# A minibinder on the helical face of a Crp/Fnr regulator

The binder covers a largely hydrophobic, helical surface, edged with acidic side chains, on a Crp/Fnr family transcriptional regulator from Lysinibacillus. It has 63 residues and makes contact mainly through its first and third helices.

Target sequence: MNCQKQYCFSKVPIFQHLKAHEMEEISHIITHHHFDKGEIILLAGDRKKKLFIVRYGRAKVSHISTDGREYVMRVLEAGEFFGDVTLFNNEPQKSTVEALEKTEICSLDGEELMKILAGTPVTLFHMLAQLSSRLEETENQLSEAVSKEVSERLAAFVLKSAATAGSDTFLLTLTKKDLASLLNTTRETLSRRLSAFQKEGYIEMTGKRIIIKNYDALENLL

Starting binder: SDYFDSLVEFILSVLREMGVSEEFLKEIEEAAKKAGEDISPSEALKEIVEIVKRWLEEEEAKQ

Predicted complex (target, then binder):
Amino acid sequence: MNCQKQYCFSKVPIFQHLKAHEMEEISHIITHHHFDKGEIILLAGDRKKKLFIVRYGRAKVSHISTDGREYVMRVLEAGEFFGDVTLFNNEPQKSTVEALEKTEICSLDGEELMKILAGTPVTLFHMLAQLSSRLEETENQLSEAVSKEVSERLAAFVLKSAATAGSDTFLLTLTKKDLASLLNTTRETLSRRLSAFQKEGYIEMTGKRIIIKNYDALENLL
Amino acid sequence: SDYFDSLVEFILSVLREMGVSEEFLKEIEEAAKKAGEDISPSEALKEIVEIVKRWLEEEEAKQ
């Protein structure tokens, strides 16, 4: 069953507090785009002045360095937005966005976004709150890369993933290569740390499913 | 940073279009100036979020 356009995007956090008529107005100016796992949603260098929002699915944000190496910056979950770099400062996108699973993206022109924000101040508040959280995560990621061991970064990732899922169980939808890149380590080091976490009884892994078995142990690594 | 500065300019442009008072705009500008000197950009943005929240609450109270 296809989700109704208006109904589905009402669960996106920046739009959650809008009145019915505001939701209806937005439904006429949002464009929907569908992507299969592995498809490029937005390529580095893109200059489109649009806000993009993950309606469902997941996407990774990465850059490709001059030596061809991929560096995963973050994973976008349902409800998160991107494309804001070009929107705010007229600079080309610095990162590529790739679908990690079947994903739908809503897009909204920058001119229409400005009208929405000016007409619905609660939307501005929620957009800023999400940007504040994202900026803090980026600052923490830089600090962790300088000062924290791989075990600490892995524990933080596991705890955050469980919190996002609202459960002690979550699916790891990143490849080990992508996760190692996100944690600023090698695939080999990541594999060793995951194995150690299992042997110590901190987590249990079955396929892509991770189950936290000992929250205190993971938290003590932080 | 260029991103943080551009974001602040965008916030101010939206707020001006909404007709927000110069007093609130000044508060936003003062909070933004702290970034990189007194506090991190994320901490400055958190202050800006709280200023916007207070403005929303005050506008609701006038209704």
């Amino acid at each position: 069953m296809n989700c109704q356009k208006q109904y589905c995007f009402s669960k996106v956090p920046i739009f959650q507090h809008l009145k019915a008529h505001e939701m209806e107005e937005i439904s006429h100016i949002i464009t929907h785009h569908h992507f299969d796992k592995g498809e490029i949603i937005l390529l580095a260098g893109d200059r489109k002045k649009k806000l993009f929002i993950v309606r469902y699915g997941r996407a990774k944000v990465s850059h490709i360095s001059t030596d061809g190496r991929e560096y995963v910056m973050r994973v976008l979950e349902a409800g998160e937005f991107f494309g804001d770099v070009t929107l705010f400062n007229n600079e080309p996108q610095k990162s590529t966005v790739e679908a990690l699973e079947k994903t739908e993206i809503c897009s909204l022109d920058g001119e229409e976004l400005m009208k929405i924000l000016a007409g619905t101040p609660v939307t501005l508040f929620h957009m800023l709150a999400q940007l504040s959280s994202r900026l803090e995560e980026t600052e923490n990621q830089l600090s962790e890369a300088v000062s924290k061991e791989v075990s600490e970064r892995l524990a933080a990732f596991v705890l955050k993933s469980a919190a996002t899922a609202g459960s002690d169980t979550f699916l790891l939808t990143l490849t080990k290569k992508d996760l190692a890149s996100l944690l600023n380590t090698t695939r080999e080091t990541l594999s060793r740390r995951l194995s150690a976490f299992q042997k110590e009884g901190y987590i249990e892994m079955t396929g892509k499913r991770i189950i936290i078995k000992n929250y205190d142990a993971l938290e003590n690594l932080l | 940073s260029d991103y943080f500065d551009s974001l602040v300019e965008f916030i101010l442009s939206v707020l001006r279009e909404m007709g927000v008072s110069e007093e609130f705009l000044k508060e936003i500008e003062e909070a933004a100036k702290k970034a990189g000197e007194d506090i991190s950009p994320s901490e400055a943005l958190k202050e800006i979020v709280e200023i916007v929240k207070r403005w929303l609450e005050e506008e609701e109270a006038k209704q």

All structures and changes in binding here are computed by structure prediction; none is measured in a laboratory. Replacements are always in the binder, and each mutant is built on and compared with the running best, initially the starting binder.

## 1. Positions 7 and 53

Problem: Would L7->F with K53->D make a stronger or weaker candidate?

Solution: Much weaker, the prediction says. In helix 1, F7 keeps the target's F88 and L131 and adds L128. In helix 3, D53 still lies against target F125. The contacts do not explain the drop, though a bulkier ring or reversed charge may fit poorly.

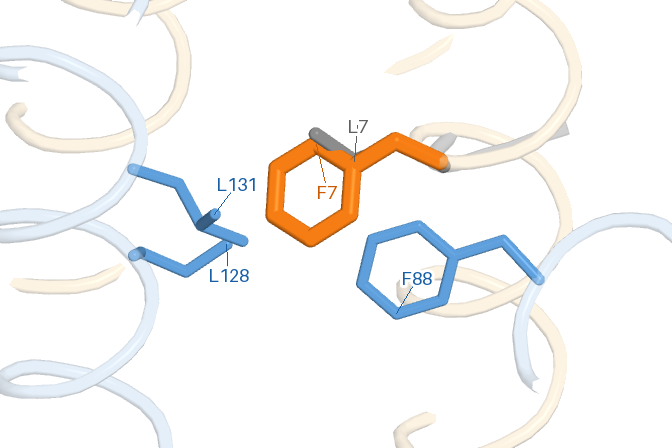
L7->F beside target F88, L128 and L131, with old side chains gray, new ones orange and target residues blue in all close-ups. Here and below, any dashes link polar atoms that lie close in one sampled model; only those that persist from model to model count as bonds in the text.

## 2. Positions 14 and 45

Problem: Does V14->I with L45->F gain affinity?

Solution: No, predicted affinity is about unchanged, so the running best stands. I14 additionally reaches target L124, and F45 adds L128 and L135, while binder Y3 stops packing against target D84. More hydrophobic contact is not automatically an advantage.

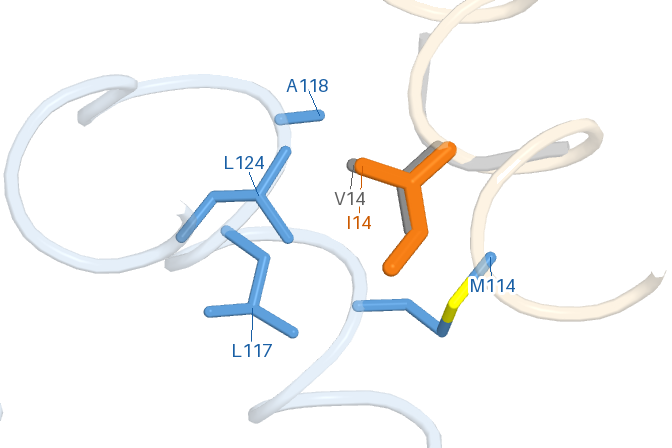
V14->I among target M114, L117, A118 and L124.

## 3. Positions 3 and 4

Problem: Is binding diminished by Y3->F with F4->Y?

Solution: Yes, in the model. F3 keeps the target's V85 and F88 but lacks the hydroxyl that hydrogen-bonds to D84. Position 4 only grazes target L135 either way, making the lost bond the likelier cause.

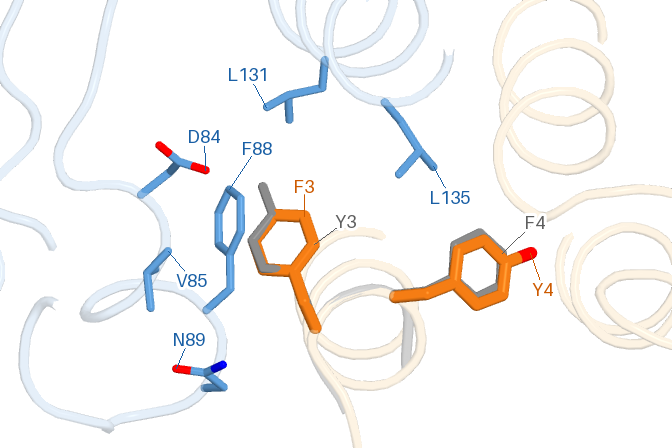
Y3->F and F4->Y near target D84, V85, F88 and L135.

## 4. Positions 15 and 41

Problem: How do L15->V and P41->E affect binding strength?

Solution: Predicted strength increases, and this mutant becomes the running best. V15 largely withdraws from target L124. E41, early in helix 3, forms a backbone hydrogen bond to target E139, despite their like charges. Proline lacks the amide hydrogen for such a bond, but either replacement could be responsible.

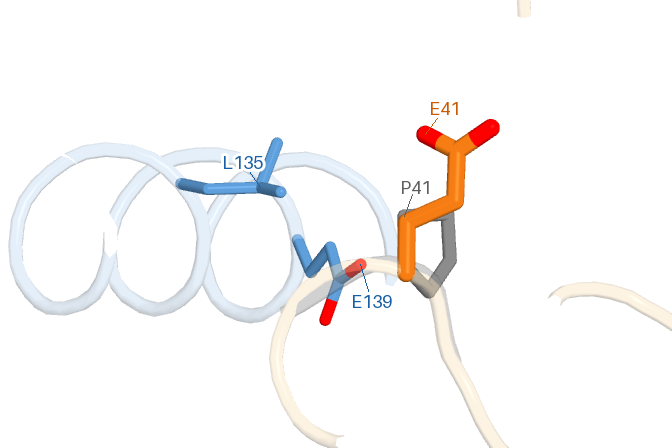
P41->E beside target L135 and E139.

## 5. Positions 7 and 41

Problem: Would L7->W with E41->H strengthen or weaken the candidate?

Solution: It is predicted to be far weaker. W7 adds target F81 and a hydrogen bond to D84, but binder Y3 loses target F88 and binder S6 loses N89. H41 keeps the backbone bond and touches target L135. The large indole may displace its neighbours.

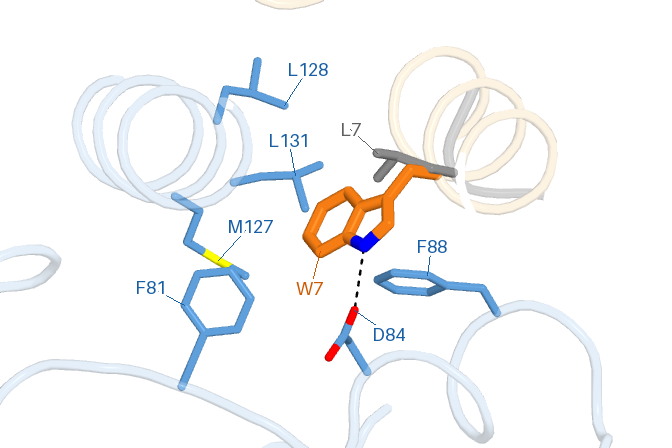
W7, replacing L7, near target F81, D84, F88 and L131.

## 6. Positions 41 and 56

Problem: Is affinity gained through E41->D with L56->F?

Solution: No, computed affinity falls. D41 retains both the backbone bond and the like charge at target E139, and adds L135. F56, late in helix 3, meets target P121 and V122 just as leucine does. These contacts offer no clear cause.

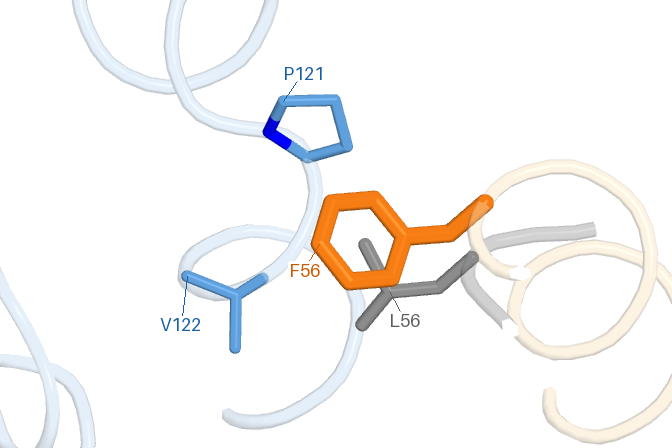
L56->F against target P121 and V122.

## 7. Positions 18 and 56

Problem: Does M18->Y with L56->F diminish binding?

Solution: Yes, modelled binding declines. Y18 adds target L124 and a hydrogen bond to the backbone of L117, while F56 trades target V122 for F125. Both rings border target P121, where room may be limited.

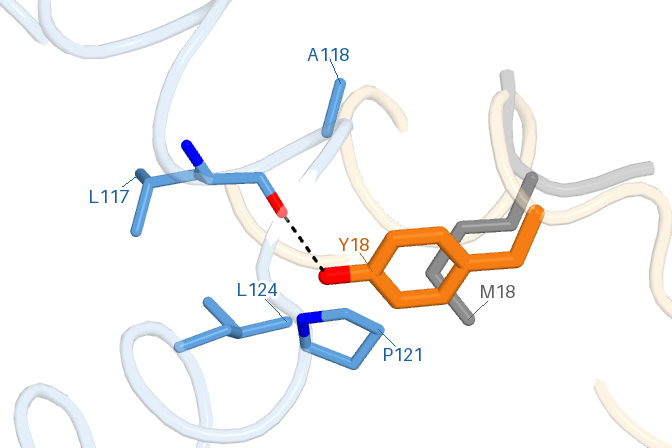
M18->Y near target L117, A118, P121 and L124, with the old binder laid onto the new pose.

## 8. Positions 18 and 41

Problem: What impact do M18->I and E41->Q have?

Solution: Predicted strength is essentially unaffected, and neither is kept. I18 covers target A118 and P121 as methionine does. Q41 touches target L135 and sheds both the repulsion and the backbone bond at E139, so that bond appears dispensable.

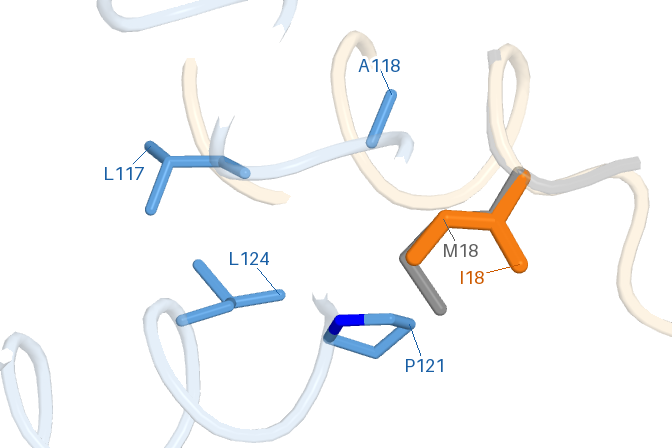
M18->I beside target A118 and P121.

## 9. Positions 41 and 56

Problem: Is the candidate stronger or weaker with E41->I and L56->P?

Solution: Far weaker, by prediction. I41 swaps the bond to target E139 for contact with L135. P56 loses target V122 and only brushes P121. Proline also disrupts helical hydrogen bonding, making it the main suspect.

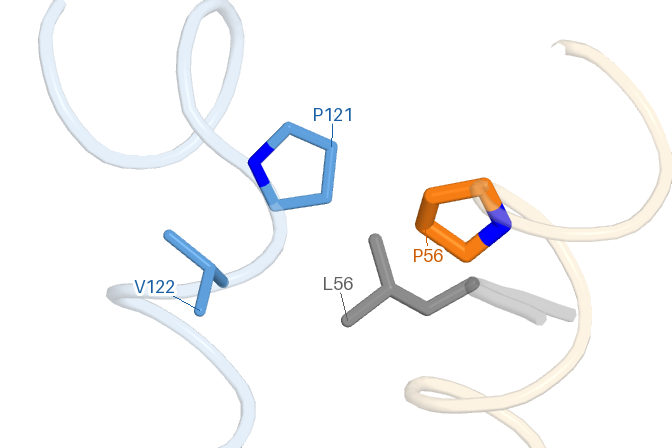
L56->P near target P121 and V122.

## 10. Positions 3 and 48

Problem: Does Y3->D with I48->L raise affinity?

Solution: No, predicted affinity drops sharply. D3 finds a hydrogen bond to target N89 and a salt bridge to K94, but abandons D84, V85 and F88. L48 loses a marginal touch on target L128. The new polar contacts probably cannot replace the ring's packing.

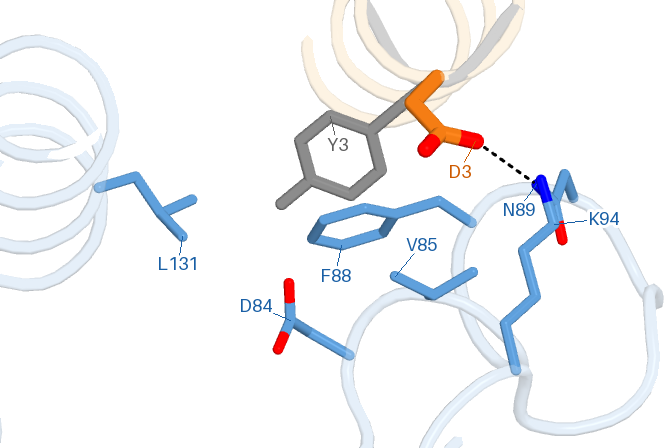
Y3->D near target D84, F88, N89 and K94.

## 11. Positions 10 and 17

Problem: Is binding reduced by F10->I with E17->M?

Solution: Yes, greatly, in the prediction. I10 holds target F88 and M114 but misses L117, and binder V14 loses target M114 and L124. M17 settles against target A118. The shorter, branched residue at 10 plausibly underfills this hydrophobic patch.

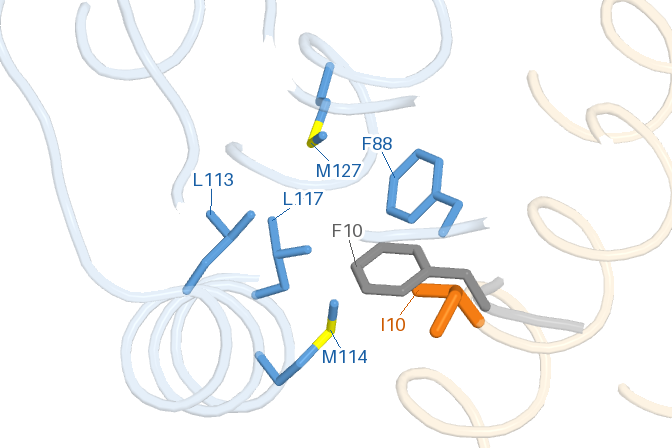
F10->I among target F88, M114 and L117.

## 12. Positions 7 and 42

Problem: What happens to binding strength with L7->M and S42->M?

Solution: Computed strength decreases. M7 preserves leucine's contacts. M42 still lies against target L135 and E136 but loses both of serine's hydrogen bonds to E139, and the binder's loop residue S40 loses its own. That carboxylate probably prefers hydroxyl partners.

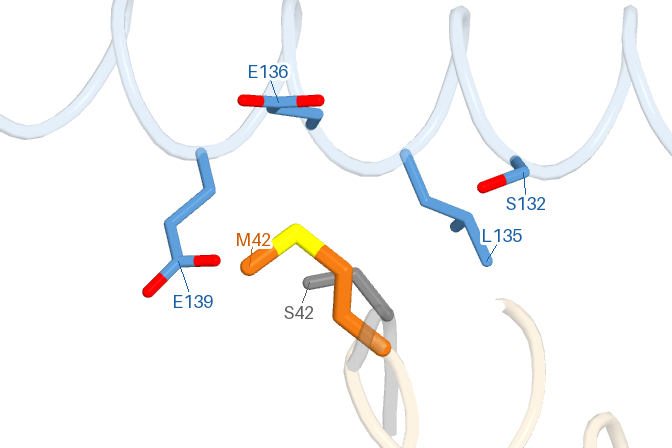
S42->M beside target L135, E136 and E139.

## 13. Positions 3 and 40

Problem: Would Y3->R with S40->D bind more strongly or more weakly?

Solution: Much more weakly, the model suggests. R3 forms a salt bridge with target D84 but leaves V85 and F88 and approaches the positive R134. D40 turns a hydrogen bond with target E139 into a like-charge encounter. Either could hurt.

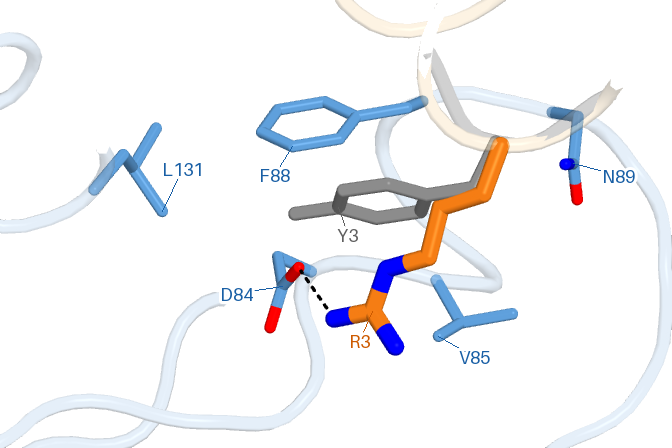
Y3->R near target D84, V85 and F88.

## 14. Positions 10 and 18

Problem: Is F10->Y with M18->A a gain in affinity?

Solution: Yes, predicted affinity improves, giving a new running best. Y10 preserves the ring's contacts with target F88, M114 and L117. A18 keeps target A118 but releases P121, while binder V52 and W55 gain target L124. Less bulk may let helix 3 settle closer, though neither replacement is tested alone.

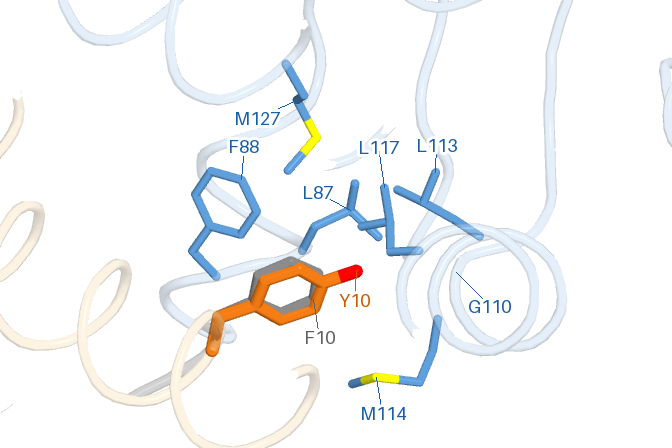
F10->Y near target F88, M114 and L117, with the old binder laid onto the new pose.

## 15. Positions 15 and 49

Problem: Is binding diminished by V15->M with V49->T?

Solution: No, predicted binding is enhanced, and both join the running best. M15 skims target L124, which binder V14 loses. T49, shaped much like valine, keeps target F125 and L128 and adds a hydrogen bond to S132, a plausible source of the gain.

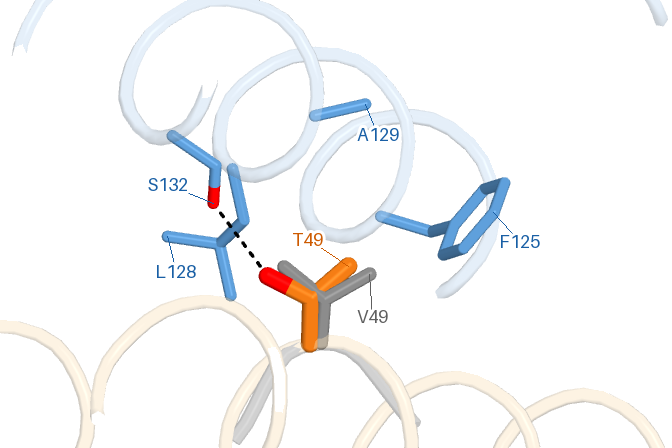
V49->T beside target F125, L128 and S132.

## 16. Positions 53 and 55

Problem: How does binding strength respond to K53->R with W55->F?

Solution: It is predicted to decrease. R53 stays on target F125, but the smaller F55 keeps only P121, losing L124. Binder V14 and M15 pick up that leucine, yet T49 loses its bond to target S132 and V52 loses L128. Helix 3 may sit less snugly.

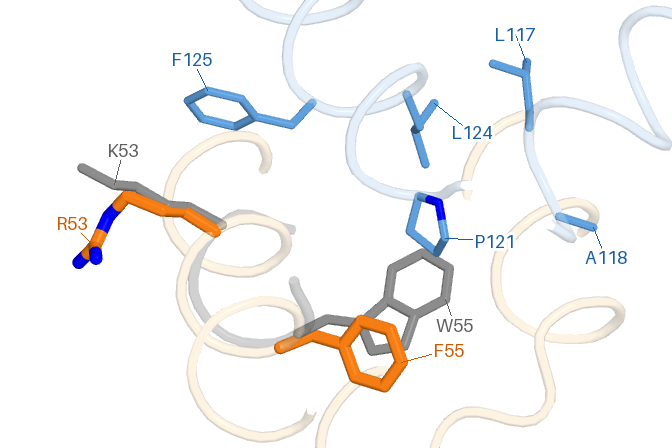
W55->F and K53->R near target P121, L124 and F125.

## What the target wants

The overall best is mutant 15, which differs from the start by F10->Y, L15->M, M18->A, P41->E and V49->T. It is predicted to bind far better, with a confidently modelled interface.

Final binder: SDYFDSLVEYILSVMREAGVSEEFLKEIEEAAKKAGEDISESEALKEITEIVKRWLEEEEAKQ

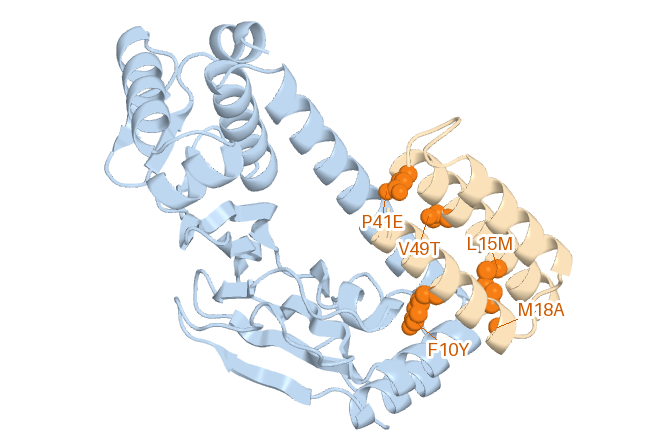
The final complex, target pale blue and binder pale orange, with side chains that differ from the start as orange spheres.

Since every mutant carries two replacements, single-position preferences are inferences. In helix 1, the predictions favor tyrosine at 3, pairing a hydroxyl for target D84 with a ring for V85 and F88. They also favor leucine at 7, an aromatic at 10 spanning target F88, M114 and L117, and a small residue at 18.

In helix 3, they favor serine at 42 for target E139 and threonine at 49 for S132 and its hydrophobic neighbours. Tryptophan at 55 and leucine at 56 cover the area around target P121. The binder's K46 salt bridge to target E136 and its K53 contact with F125 persist in the best design.

The predictions disfavor charged residues at 3, aromatic bulk at 7 or 56, proline at 56, and giving up the serine hydroxyls beside target E139.